The target is phospholipase A2 from *Engystomops pustulosus*: MVLEVLNRRVSDFNFYGCQCGFGFGRQIVDGIDRCCYELRCCMTPFRTDKCRPQEVSFYYTYRNGTITCDDEDKSGCARKSCECAREAVLCFMGQNFSNLNAKYFFLALCDRGRLPC

The starting antibody Fv, with heavy chain (HC) and light chain (LC) each numbered sequentially: VH: EVQLQESGPSLVKPSQTLSLTCSVTGDTEYLPFWSWIRKFPGNKLEYMGYIDYYGGTLYHPSLKSRISITRDTSKNQHYLQLSSVTTEDTATYYCANVALGYWGEGTLVTVSA VL: DIVLTQSPATLSVTPGDSVSLSCRASQSVYKFLHWYQQKSHESPRLLIKYSSTLESGIPSRFSGSGSGTDFTLSINSVETEDFGMYFCQQLLDYITTFGGGTKLEIK

Co-folded model of the target and the binder:
């Protein structure tokens, strides 16, 4: 989804700001980082031992600028994960990617803790 | 707080592979990467490369053909391998996180026939 | 490659003197510069992060300033434990570089 829609690798976000990927901190440093915060808060309510939204595979269609989640079980792990990922990608499309903020966590600029949802 | 400790042989013969271990203890959950740095005789520091939380590596271009950095997350260890060493690789080797200023004690490795 | 040039190479002082150490980058590194101290037979010790932020546990006689290409480490009233090597390091690149160092020695 990220590569196809944004022409970016998921790894481009691994250390972006404080909220993306591995990121751990109490700040939101820009719009991309806010999108990552919202993604985490979208996925947290339905995470269980049987459903890990960051690891689950899902089906989607990208056509005419529209992202459609194709998993049939609308209450299932894959469907909910896809819907969160879709909203995050749409959020990213409205934001400027900062190459300096892309390594913000790597540079240890984040305050310790986790921003609550 | 994090503590880093280098271990490995202090003497390596030319053409062999230098292998070092970094053991990490303490609060490691916030460490996004682990680095190797060496200090040559004459106090010149060289950043050799790193391995990140996702297992991705980046190496100094001058070492790219000879260097491998790996890790074992279950042991909280990361490893340096430098192949085909020469006497010019004689240095004190450190494991570190340079963004946070965490450095090991360093280990002197001498490359000598 | 970003080259960091430190000056002077050696600085001889008496305890109680105040000193400034210079680090010049070959291109702008913004504020992404650390200062380290390394005493004989010890590991590098982070003093100043991101140009001017004093690391926790470092005495307030140390301070840093500058941005872009010109950076200064200042030591107000040098103490005997301050003698040793001082390095700057830029963190703008993922493969970072270090300056050649300044030796602070007793006069």
């Amino acid at each position: 989804m990220v590569l196809e829609v944004l022409n970016r690798r998921v790894s481009d976000f691994n250390f972006y700001g404080c909220q993306c990927g591995f990121g751990f901190g109490r700040q939101i440093v820009d719009g991309i980082d806010r999108c990552c915060y919202e993604l985490r808060c979208c996925m947290t309510p339905f995470r269980t031992d049987k459903c890990r939204p960051q690891e689950v595979s899902f089906y989607y269609t990208y056509r005419n600028g529209t992202i459609t989640c194709d998993d049939e079980d609308k209450s299932g792990c894959a469907r909910k994960s896809c819907e969160c990922a879709r909203e995050a990608v749409l959020c990213f499309m409205g934001q400027n990617f900062s190459n300096l903020n892309a390594k913000y966590f790597f540079l240890a600029l984040c305050d310790r803790g986790r921003l609550p949802c | 707080e994090v503590q880093l400790q280098e271990s490995g042989p202090s003497l390596v013969k030319p053409s062999q592979t230098l292998s070092l271990t970094c053991s990490v203890t303490g609060d490691t959950e916030y460490l996004p990467f682990w680095s190797w740095i060496r200090k040559f005789p004459g106090n010149k520091l060289e950043y050799m490369g790193y391995i990140d939380y996702y297992g991705g590596t980046l190496y100094h271009p001058s070492l790219k053909s000879r260097i491998s950095i790996t890790r074992d997350t279950s042991k909280n260890q990361h490893y340096l391998q430098l192949s085909s060493v020469t006497t010019e690789d004689t240095a004190t080797y450190y494991c570190a996180n340079v963004a946070l200023g965490y450095w090991g004690e360093g280990t002197l490795v001498t490359v000598s026939a | 490659d970003i080259v960091l040039t430190q000056s002077p190479a050696t600085l001889s002082v008496t305890p109680g003197d105040s000193v400034s150490l210079s680090c010049r980058a070959s291109q702008s590194v913004y504020k992404f510069l650390h200062w380290y101290q390394q005493k004989s037979h010890e590991s590098p010790r982070l003093l100043i992060k991101y140009s001017s932020t004093l690391e926790s546990g470092i005495p307030s006689r140390f301070s840093g300033s500058g941005s872009g290409t010109d950076f200064t480490l200042s030591i107000n009233s040098v103490e005997t434990e301050d003698f040793g090597m001082y390095f700057c390091q830029q963190l703008l690149d993922y493969i970072t570089t270090f300056g050649g160092g300044t030796k602070l020695e007793i006069k």

Nothing here is measured in a laboratory; the structures and the effects of all mutations are computed predictions.

## Mutant 1: Two aromatic positions

The first mutant is HC Tyr53Phe + LC Phe32Leu. In the starting design, HC Tyr53 lies against target Phe22, and LC Phe32 against target Leu107. The pair is predicted to impair binding and is discarded.

LC Leu32 still reaches target Leu107, but the antibody shifts. HC Phe53 now meets target Gln54, and HC Tyr54 loses its packing with target Phe15 and Phe22. This loss of ring-to-ring contact is a likely cause, though either mutation could be responsible.

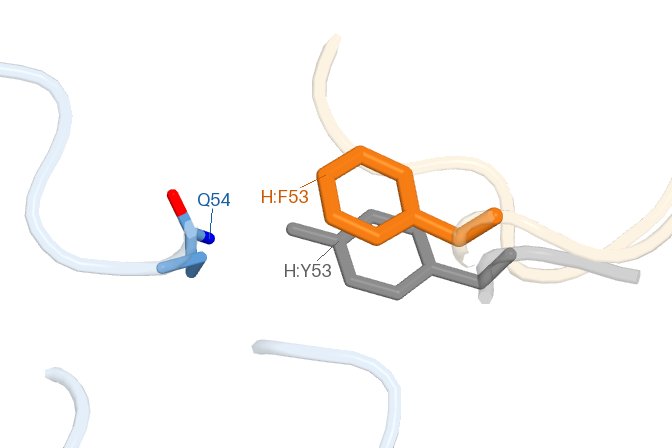
HC Tyr53Phe near target Gln54, with the old binder laid onto the new pose (old side chain gray, new orange, target blue). These views use one predicted model apiece and draw its polar contacts as dashes; the text counts only contacts that most of the models share.

## Mutant 2: Aliphatic side chains in two loops

HC Pro32Leu + HC Tyr54Ile replaces a proline touching target Phe15, Phe105 and Phe106, and a tyrosine that contacts target Asn14, Phe15 and Phe22 and hydrogen-bonds to the Phe22 backbone. The mutant is expected to be a much weaker binder and is set aside.

No reliable complex emerges. Losing proline's backbone constraint, tyrosine's flat ring, or both may spoil the fit to this aromatic surface.

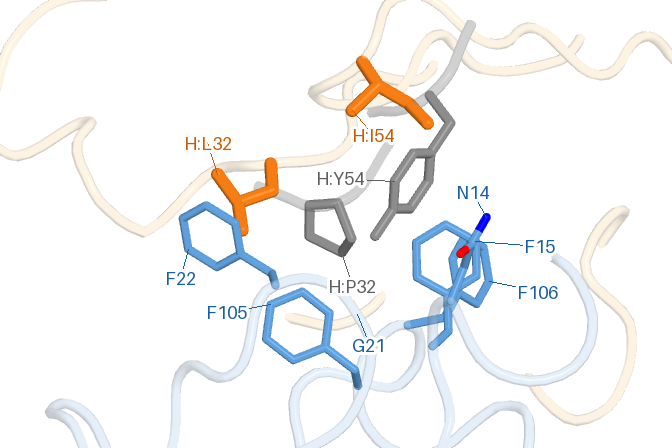
HC Pro32Leu + HC Tyr54Ile with target Asn14, Phe15, Phe22, Phe105 and Phe106.

## Mutant 3: One ring removed, one enlarged

Next comes HC Phe33Ser + LC Tyr50Trp. HC Phe33 rests on target Phe106, while LC Tyr50 touches target Leu109 and hydrogen-bonds to the backbone of target Leu107. The change is predicted to be harmless but offers no gain, so the starting design stays.

HC Ser33 still touches target Phe106. LC Trp50 gives up the hydrogen bond and covers target Leu107 and Leu109, while LC Phe32 loses its contact with the former. Gains and losses may roughly cancel.

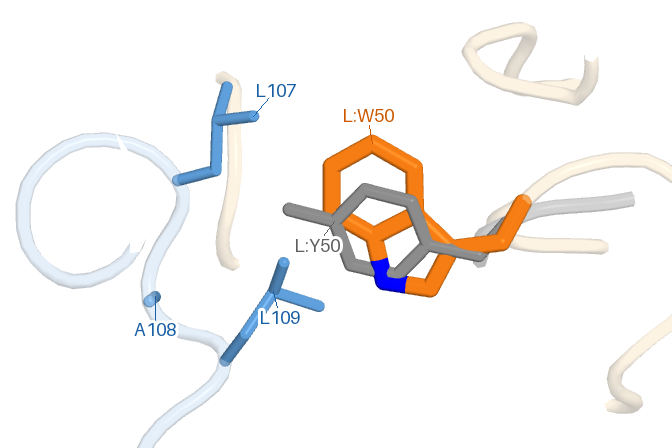
LC Tyr50Trp beside target Leu107, Ala108 and Leu109.

## Mutant 4: Four heavy-chain aromatics

This mutant combines HC Tyr30Phe + HC Phe33Leu + HC Tyr53Leu + HC Tyr54Lys. HC Tyr30 touches target Phe24 and Arg112, and the other three rings together cover target Asn14, Phe15, Phe22 and Phe106. The set is expected to reduce affinity and is not kept.

The antibody's placement is uncertain. One plausible cost is putting a charged lysine, which prefers water, against the target's phenylalanines.

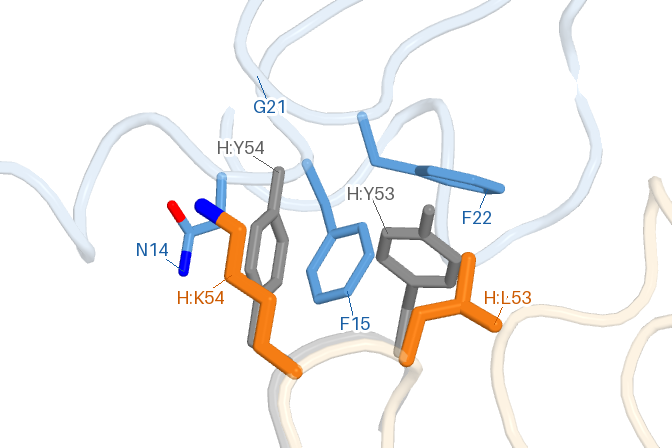
HC Tyr54Lys + HC Tyr53Leu laid onto the earlier pose, with target Asn14, Phe15, Gly21 and Phe22.

## Mutant 5: A ring and a hydroxyl

HC Pro32Phe + HC Ala99Ser alters the proline among target Phe15, Phe105 and Phe106 and an alanine touching target Leu107. It is predicted to improve binding and becomes the best design so far.

HC Phe32 contacts target Phe24 and Phe105, and HC Ser99 hydrogen-bonds to the backbone of target Phe106. Nearby, HC Phe33 gains target Phe15 and Phe105, and HC Tyr30 bonds to the backbone of target Gly113, although LC Leu91 loses target Lys103 and Leu107. The added aromatic packing and the small hydroxyl reaching the backbone may both help.

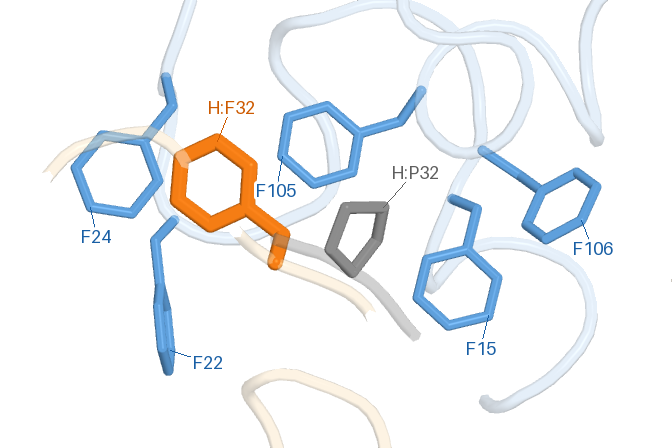
HC Pro32Phe among target Phe15, Phe22, Phe24, Phe105 and Phe106.

## Mutant 6: Moving a negative charge

In HC Tyr30Asp + HC Asp52Val, the outgoing tyrosine contacts target Arg112 and the Gly113 backbone, and the outgoing aspartate touches target Phe15. These mutations are predicted to diminish binding, so mutant 5 stands.

HC Asp30 touches target Phe24 and forms a salt bridge with target Arg112, while HC Val52 meets target Phe22. However, hydrogen bonds to the target backbone at Gly113 and Phe22 disappear. Charged groups must shed water to pair, so the salt bridge may not repay these losses.

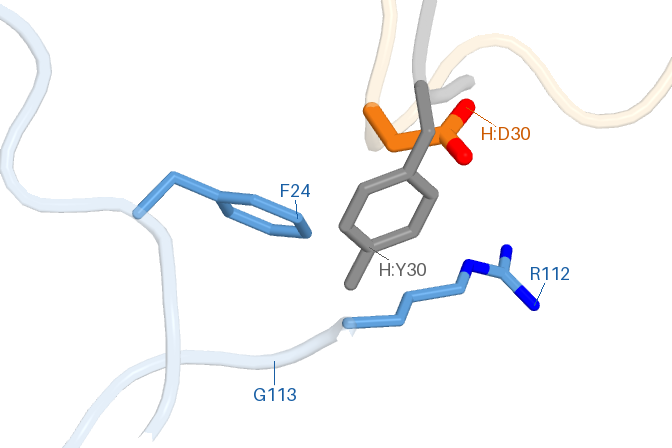
HC Tyr30Asp with target Phe24, Arg112 and Gly113.

## Mutant 7: A reversion and three substitutions

The mutations are HC Phe32Pro + HC Tyr54Phe + LC Tyr30Arg + LC Lys31Ile. HC Phe32 touches target Phe24 and Phe105, and HC Tyr54 lies on target Asn14, Phe15, Gly21 and Phe22. Neither LC residue has a steady contact. Expected to be a stronger binder, this mutant takes over as the best design so far.

HC Phe54 keeps the tyrosine's packing without its backbone hydrogen bond, which suggests that the ring matters more than the hydroxyl. The restored proline sits on target Phe15 and Phe22, and LC Leu91 regains target Leu107. LC Arg30 only grazes target Leu100, and LC Ile31 finds no lasting partner. No single mutation can be credited.

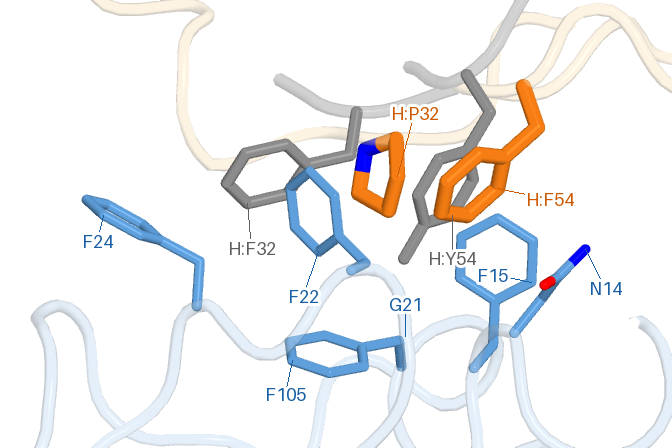
HC Tyr54Phe + HC Phe32Pro with target Asn14, Phe15, Gly21, Phe22, Phe24 and Phe105.

## Mutant 8: Aromatics on both chains

HC Tyr30Asp + HC Tyr53Leu + LC Phe32Tyr + LC Tyr94Trp spans the interface. In order, the old residues touch the target pairs Phe24/Arg112, Phe15/Phe22, Leu107/Leu109 and Lys103/Phe106. The combination is predicted to be very harmful and is dropped.

HC Asp30 again pairs with target Arg112, and LC Trp94 additionally reaches target Phe15. Yet HC Leu53 misses that phenylalanine, and LC Tyr32 trades target Leu109 for Leu100. These modest changes do not fully explain so large an effect.

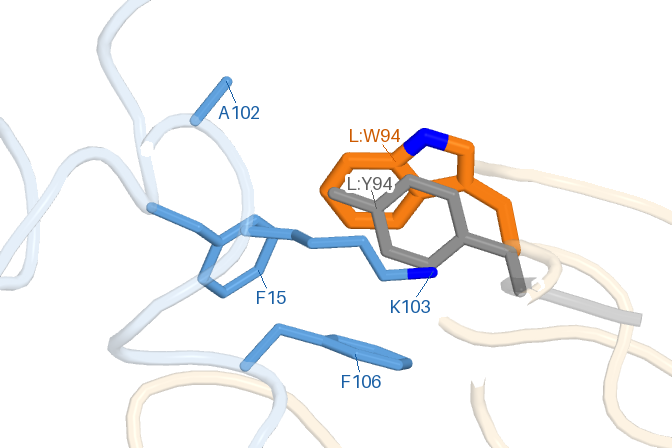
LC Tyr94Trp near target Phe15, Ala102, Lys103 and Phe106.

## Mutant 9: Two polar side chains replaced

HC Asp52Leu + LC Tyr94Val removes the aspartate beside target Phe15 and the tyrosine against target Lys103 and Phe106. This is expected to reduce affinity sharply, leaving mutant 7 in place.

The complex cannot be modelled with confidence. Valine is probably too short to span both of the tyrosine's partners, though the leucine may also fit poorly.

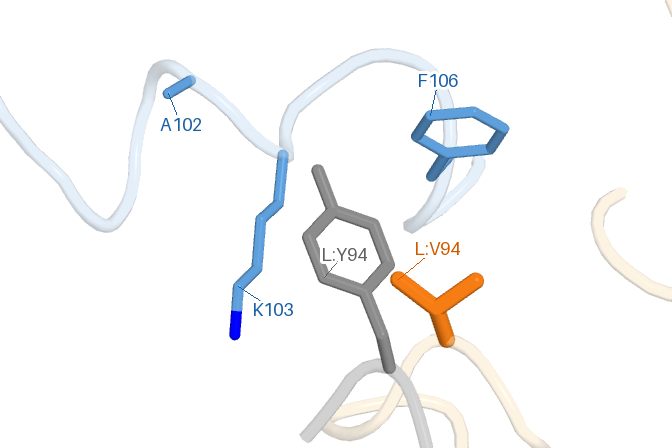
LC Tyr94Val with target Ala102, Lys103 and Phe106.

## Mutant 10: Isoleucine and histidine

HC Pro32Ile + LC Glu55His changes the proline on target Phe15 and Phe22 and a glutamate with no consistent target contact. The pair is predicted to impair binding severely and is rejected.

HC Ile32 keeps both partners and adds target Phe105, while LC His55 remains unengaged. Elsewhere, HC Tyr50 loses target Phe106 and HC Tyr53 loses target Phe15. The branched isoleucine may disturb neighbouring rings, but an indirect effect of the histidine cannot be excluded.

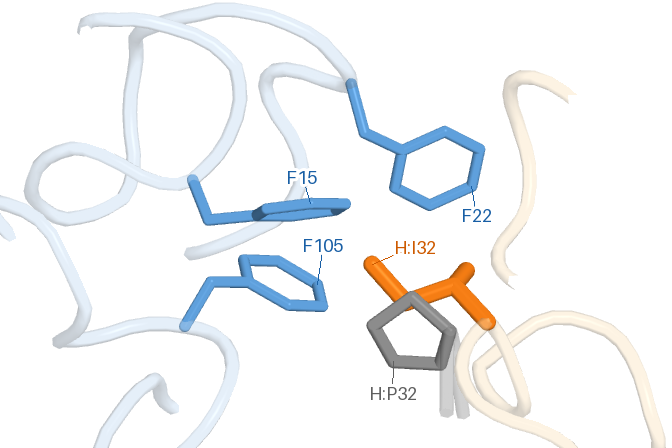
HC Pro32Ile against target Phe15, Phe22 and Phe105.

## Mutant 11: Reshaping hydrophobic residues

Consider HC Phe33Ile + LC Phe32Val + LC Leu92Tyr + LC Tyr94Leu. The three outgoing rings collectively touch target Phe15, Lys103, Phe105, Phe106, Leu107 and Leu109, and the LC Leu92 backbone hydrogen-bonds to target Lys103. A far weaker binder is expected, and nothing is carried forward.

Without a dependable structure, the reason is tentative: three smaller aliphatic side chains may leave gaps that one new tyrosine cannot fill.

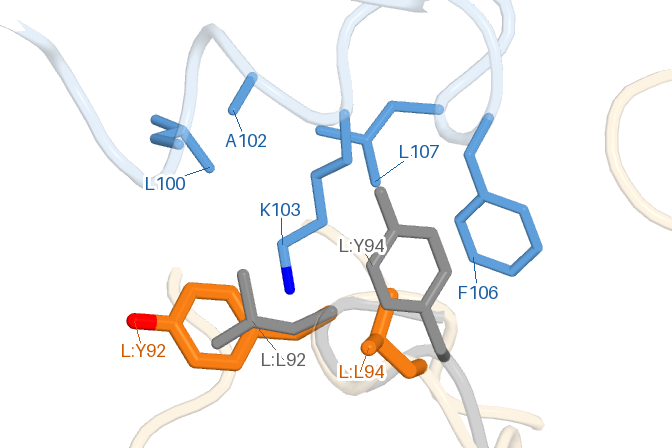
LC Tyr94Leu + LC Leu92Tyr overlaid on the earlier pose, with target Leu100, Lys103, Phe106 and Leu107.

## Mutant 12: Two light-chain loops

In LC Phe32Ile + LC Asp93His, the original phenylalanine lies across target Leu107 and Leu109, whereas the aspartate only brushes target Lys103 and Phe106. The mutations are predicted to diminish binding greatly and are discarded.

The new contacts are uncertain. Isoleucine may lack the breadth to cover both leucines, but removing a negative charge near target Lys103 could matter too.

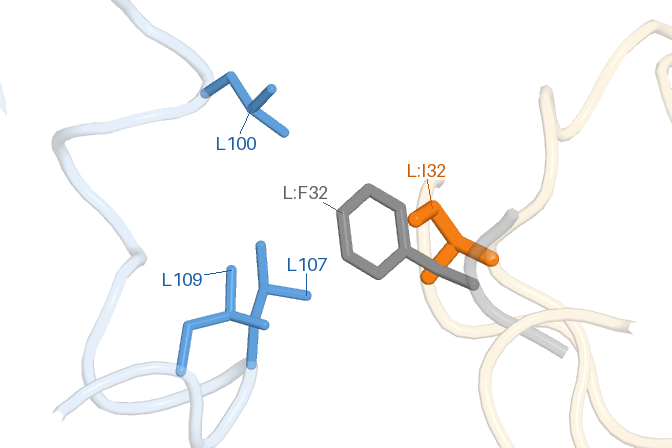
LC Phe32Ile placed on the earlier pose, beside target Leu100, Leu107 and Leu109.

## Mutant 13: An amide and a phenol

HC Phe54Gln + HC Ser99Tyr replaces the ring on target Asn14, Phe15, Gly21 and Phe22 and the serine bonded to the target Phe106 backbone. This pair is predicted to be highly harmful, so mutant 7 remains the best design so far.

No convincing binding arrangement appears. Polar glutamine is probably a poor substitute among aromatic rings, and tyrosine may crowd a site that accommodates alanine or serine.

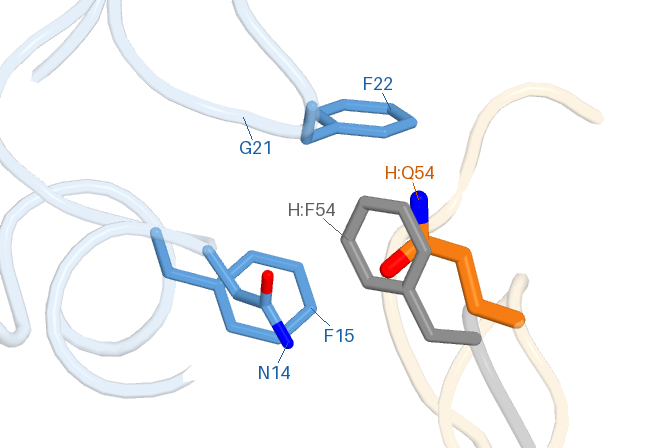
HC Phe54Gln laid onto the earlier pose, with target Asn14, Phe15, Gly21 and Phe22.

## Mutant 14: Four hydrophobic replacements

This mutant carries HC Asp27Trp + HC Leu31Val + LC Arg30Leu + LC Tyr50Leu. HC Asp27 forms a salt bridge with target Arg112, while HC Leu31 and LC Arg30 skim target Phe22 and Leu100, respectively. LC Tyr50 touches target Leu109 and bonds to the target backbone at Leu107 and Ala108. The set is expected to reduce affinity and is not retained.

The antibody shifts, with HC Trp27 on target Phe24 and LC Leu50 on target Ala108. HC Val31 makes only glancing contact, and LC Leu30 none that lasts. HC Tyr30 loses target Phe24 and Arg112. The lost polar interactions may help hold the antibody in register.

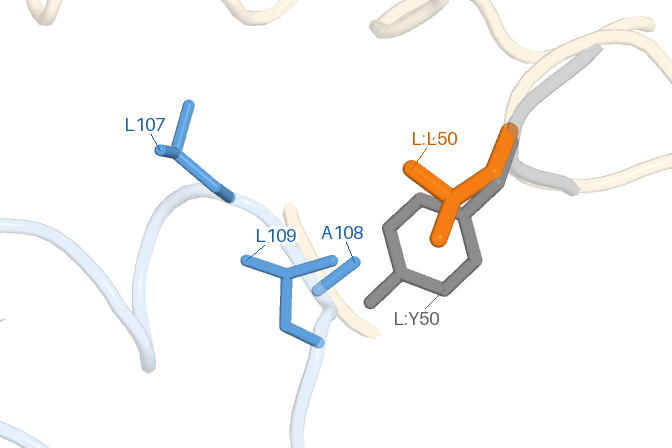
LC Tyr50Leu with target Leu107, Ala108 and Leu109, the old binder laid onto the new pose.

## Mutant 15: The third loop of each chain

HC Leu100Tyr + LC Thr96Val changes a leucine touching target Ala108 and a threonine without a steady partner. The pair is predicted to boost binding and becomes the best design so far.

HC Tyr100 stays on target Ala108, and LC Val96 lightly touches target Phe106. The larger changes lie elsewhere: HC Glu29 meets target Phe24, and HC Tyr30 and HC Tyr102 hydrogen-bond to target Arg112, which loses its salt bridge with HC Asp27. The benefit may therefore come from the loops settling differently, through either mutation.

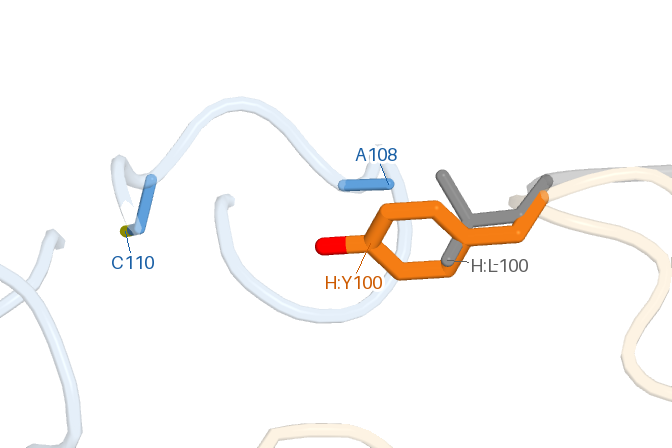
HC Leu100Tyr near target Ala108 and Cys110.

## Mutant 16: Two heavy-chain tyrosines

HC Tyr30Ala + HC Tyr53Asp removes one tyrosine that contacts target Phe24 and bonds to Arg112, and another lying on target Phe15 and Phe22. The result is expected to be a much weaker binder, so mutant 15 is retained.

Both replacements scarcely reach the target, and HC Pro32, HC Asp52 and HC Phe54 all lose target Phe15. The tyrosines seem to support their neighbours' packing as well as their own.

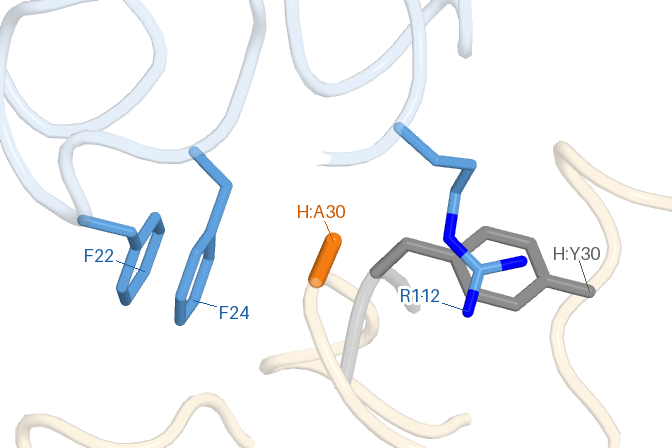
HC Tyr30Ala with target Phe22, Phe24 and Arg112.

## Mutant 17: Three phenylalanines and an aspartate

The mutations are HC Pro32Phe + HC Tyr53Phe + HC Tyr100Asp + LC Leu92Phe. The first two positions contact target Phe15 and Phe22, the third touches target Ala108, and the fourth bonds through its backbone to target Lys103. Together they are predicted to impair binding greatly, and none is kept.

The modelled complex is unreliable. HC Phe32 is accommodated in mutant 5, so the cause may be its new context or another change, such as the charge beside nonpolar target Ala108.

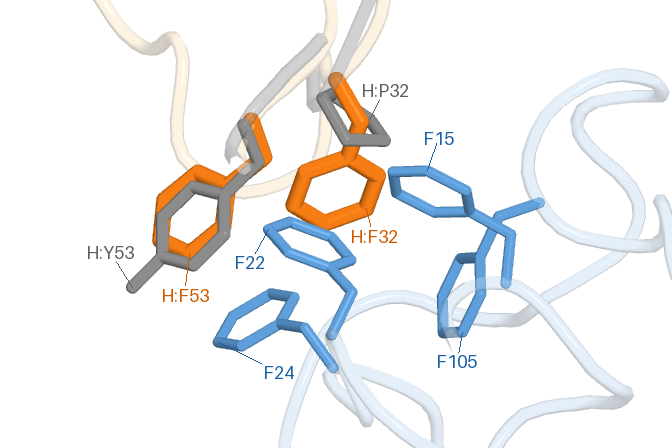
HC Pro32Phe + HC Tyr53Phe overlaid on the earlier pose, with target Phe15, Phe22, Phe24 and Phe105.

## Mutant 18: Methionine and a remodelled loop

HC Phe54Met + LC Leu91Asp + LC Leu92Tyr + LC Tyr94Asp replaces the ring on target Asn14, Phe15, Gly21 and Phe22, along with LC residues engaging target Lys103, Phe106 and Leu107. It is expected to reduce affinity drastically and is rejected.

No trustworthy contacts can be read. Although target Lys103 is positive, the surface around it is hydrophobic, so burying aspartates there is probably costly. Methionine also lacks phenylalanine's flat face.

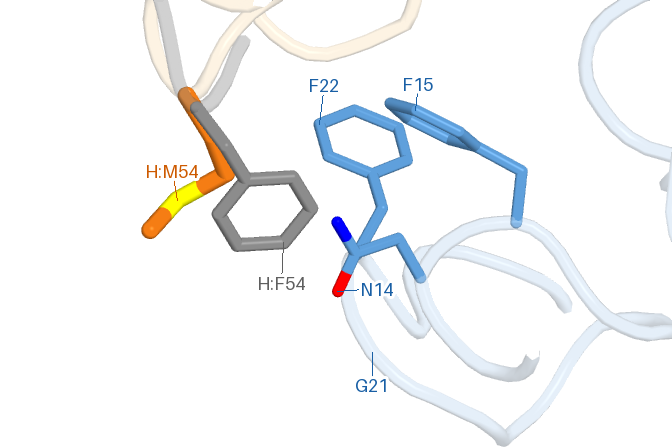
HC Phe54Met placed on the earlier pose, with target Asn14, Phe15, Gly21 and Phe22.

## What the predictions favor

Mutant 15 is the best design overall: VH: EVQLQESGPSLVKPSQTLSLTCSVTGDTEYLPFWSWIRKFPGNKLEYMGYIDYFGGTLYHPSLKSRISITRDTSKNQHYLQLSSVTTEDTATYYCANVSYGYWGEGTLVTVSA VL: DIVLTQSPATLSVTPGDSVSLSCRASQSVRIFLHWYQQKSHESPRLLIKYSSTLESGIPSRFSGSGSGTDFTLSINSVETEDFGMYFCQQLLDYIVTFGGGTKLEIK

It carries HC Tyr54Phe + HC Ala99Ser + HC Leu100Tyr + LC Tyr30Arg + LC Lys31Ile + LC Thr96Val. Its interface is confidently modelled, and it is expected to be a far stronger binder than the starting design.

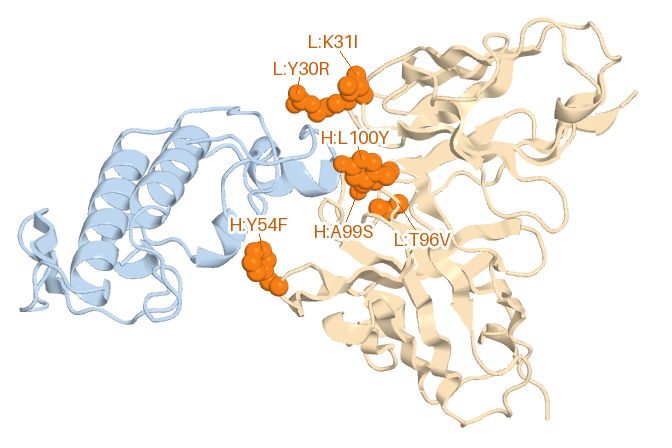
The final complex, with the target pale blue, the binder pale orange and side chains that differ from the start as orange spheres.

The predictions favor aromatic side chains against the target's hydrophobic surface. HC Tyr53 and HC Phe54, helped by HC Pro32, cover target Phe15 and Phe22. HC Phe33, HC Tyr50 and LC Tyr94 surround target Phe106, although serine at HC 33 is tolerated in one early mutant. LC Phe32 and LC Leu91 meet target Leu107, and HC Tyr100 rests on target Ala108.

They also favor hydrogen bonds around this packing. Small HC Ser99 and LC Tyr50 reach the target backbone from Phe106 to Ala108, the LC Leu92 backbone holds target Lys103, and HC Tyr30 and HC Tyr102 engage target Arg112.

Because every mutant combines mutations, these preferences are inferences. On that basis, the predictions argue against leucine or isoleucine at HC 32, bulk at HC 99, charges against the hydrophobic patches, and giving up the rings at HC 30, 53 and 54 or LC 32 and 94, even in exchange for a salt bridge.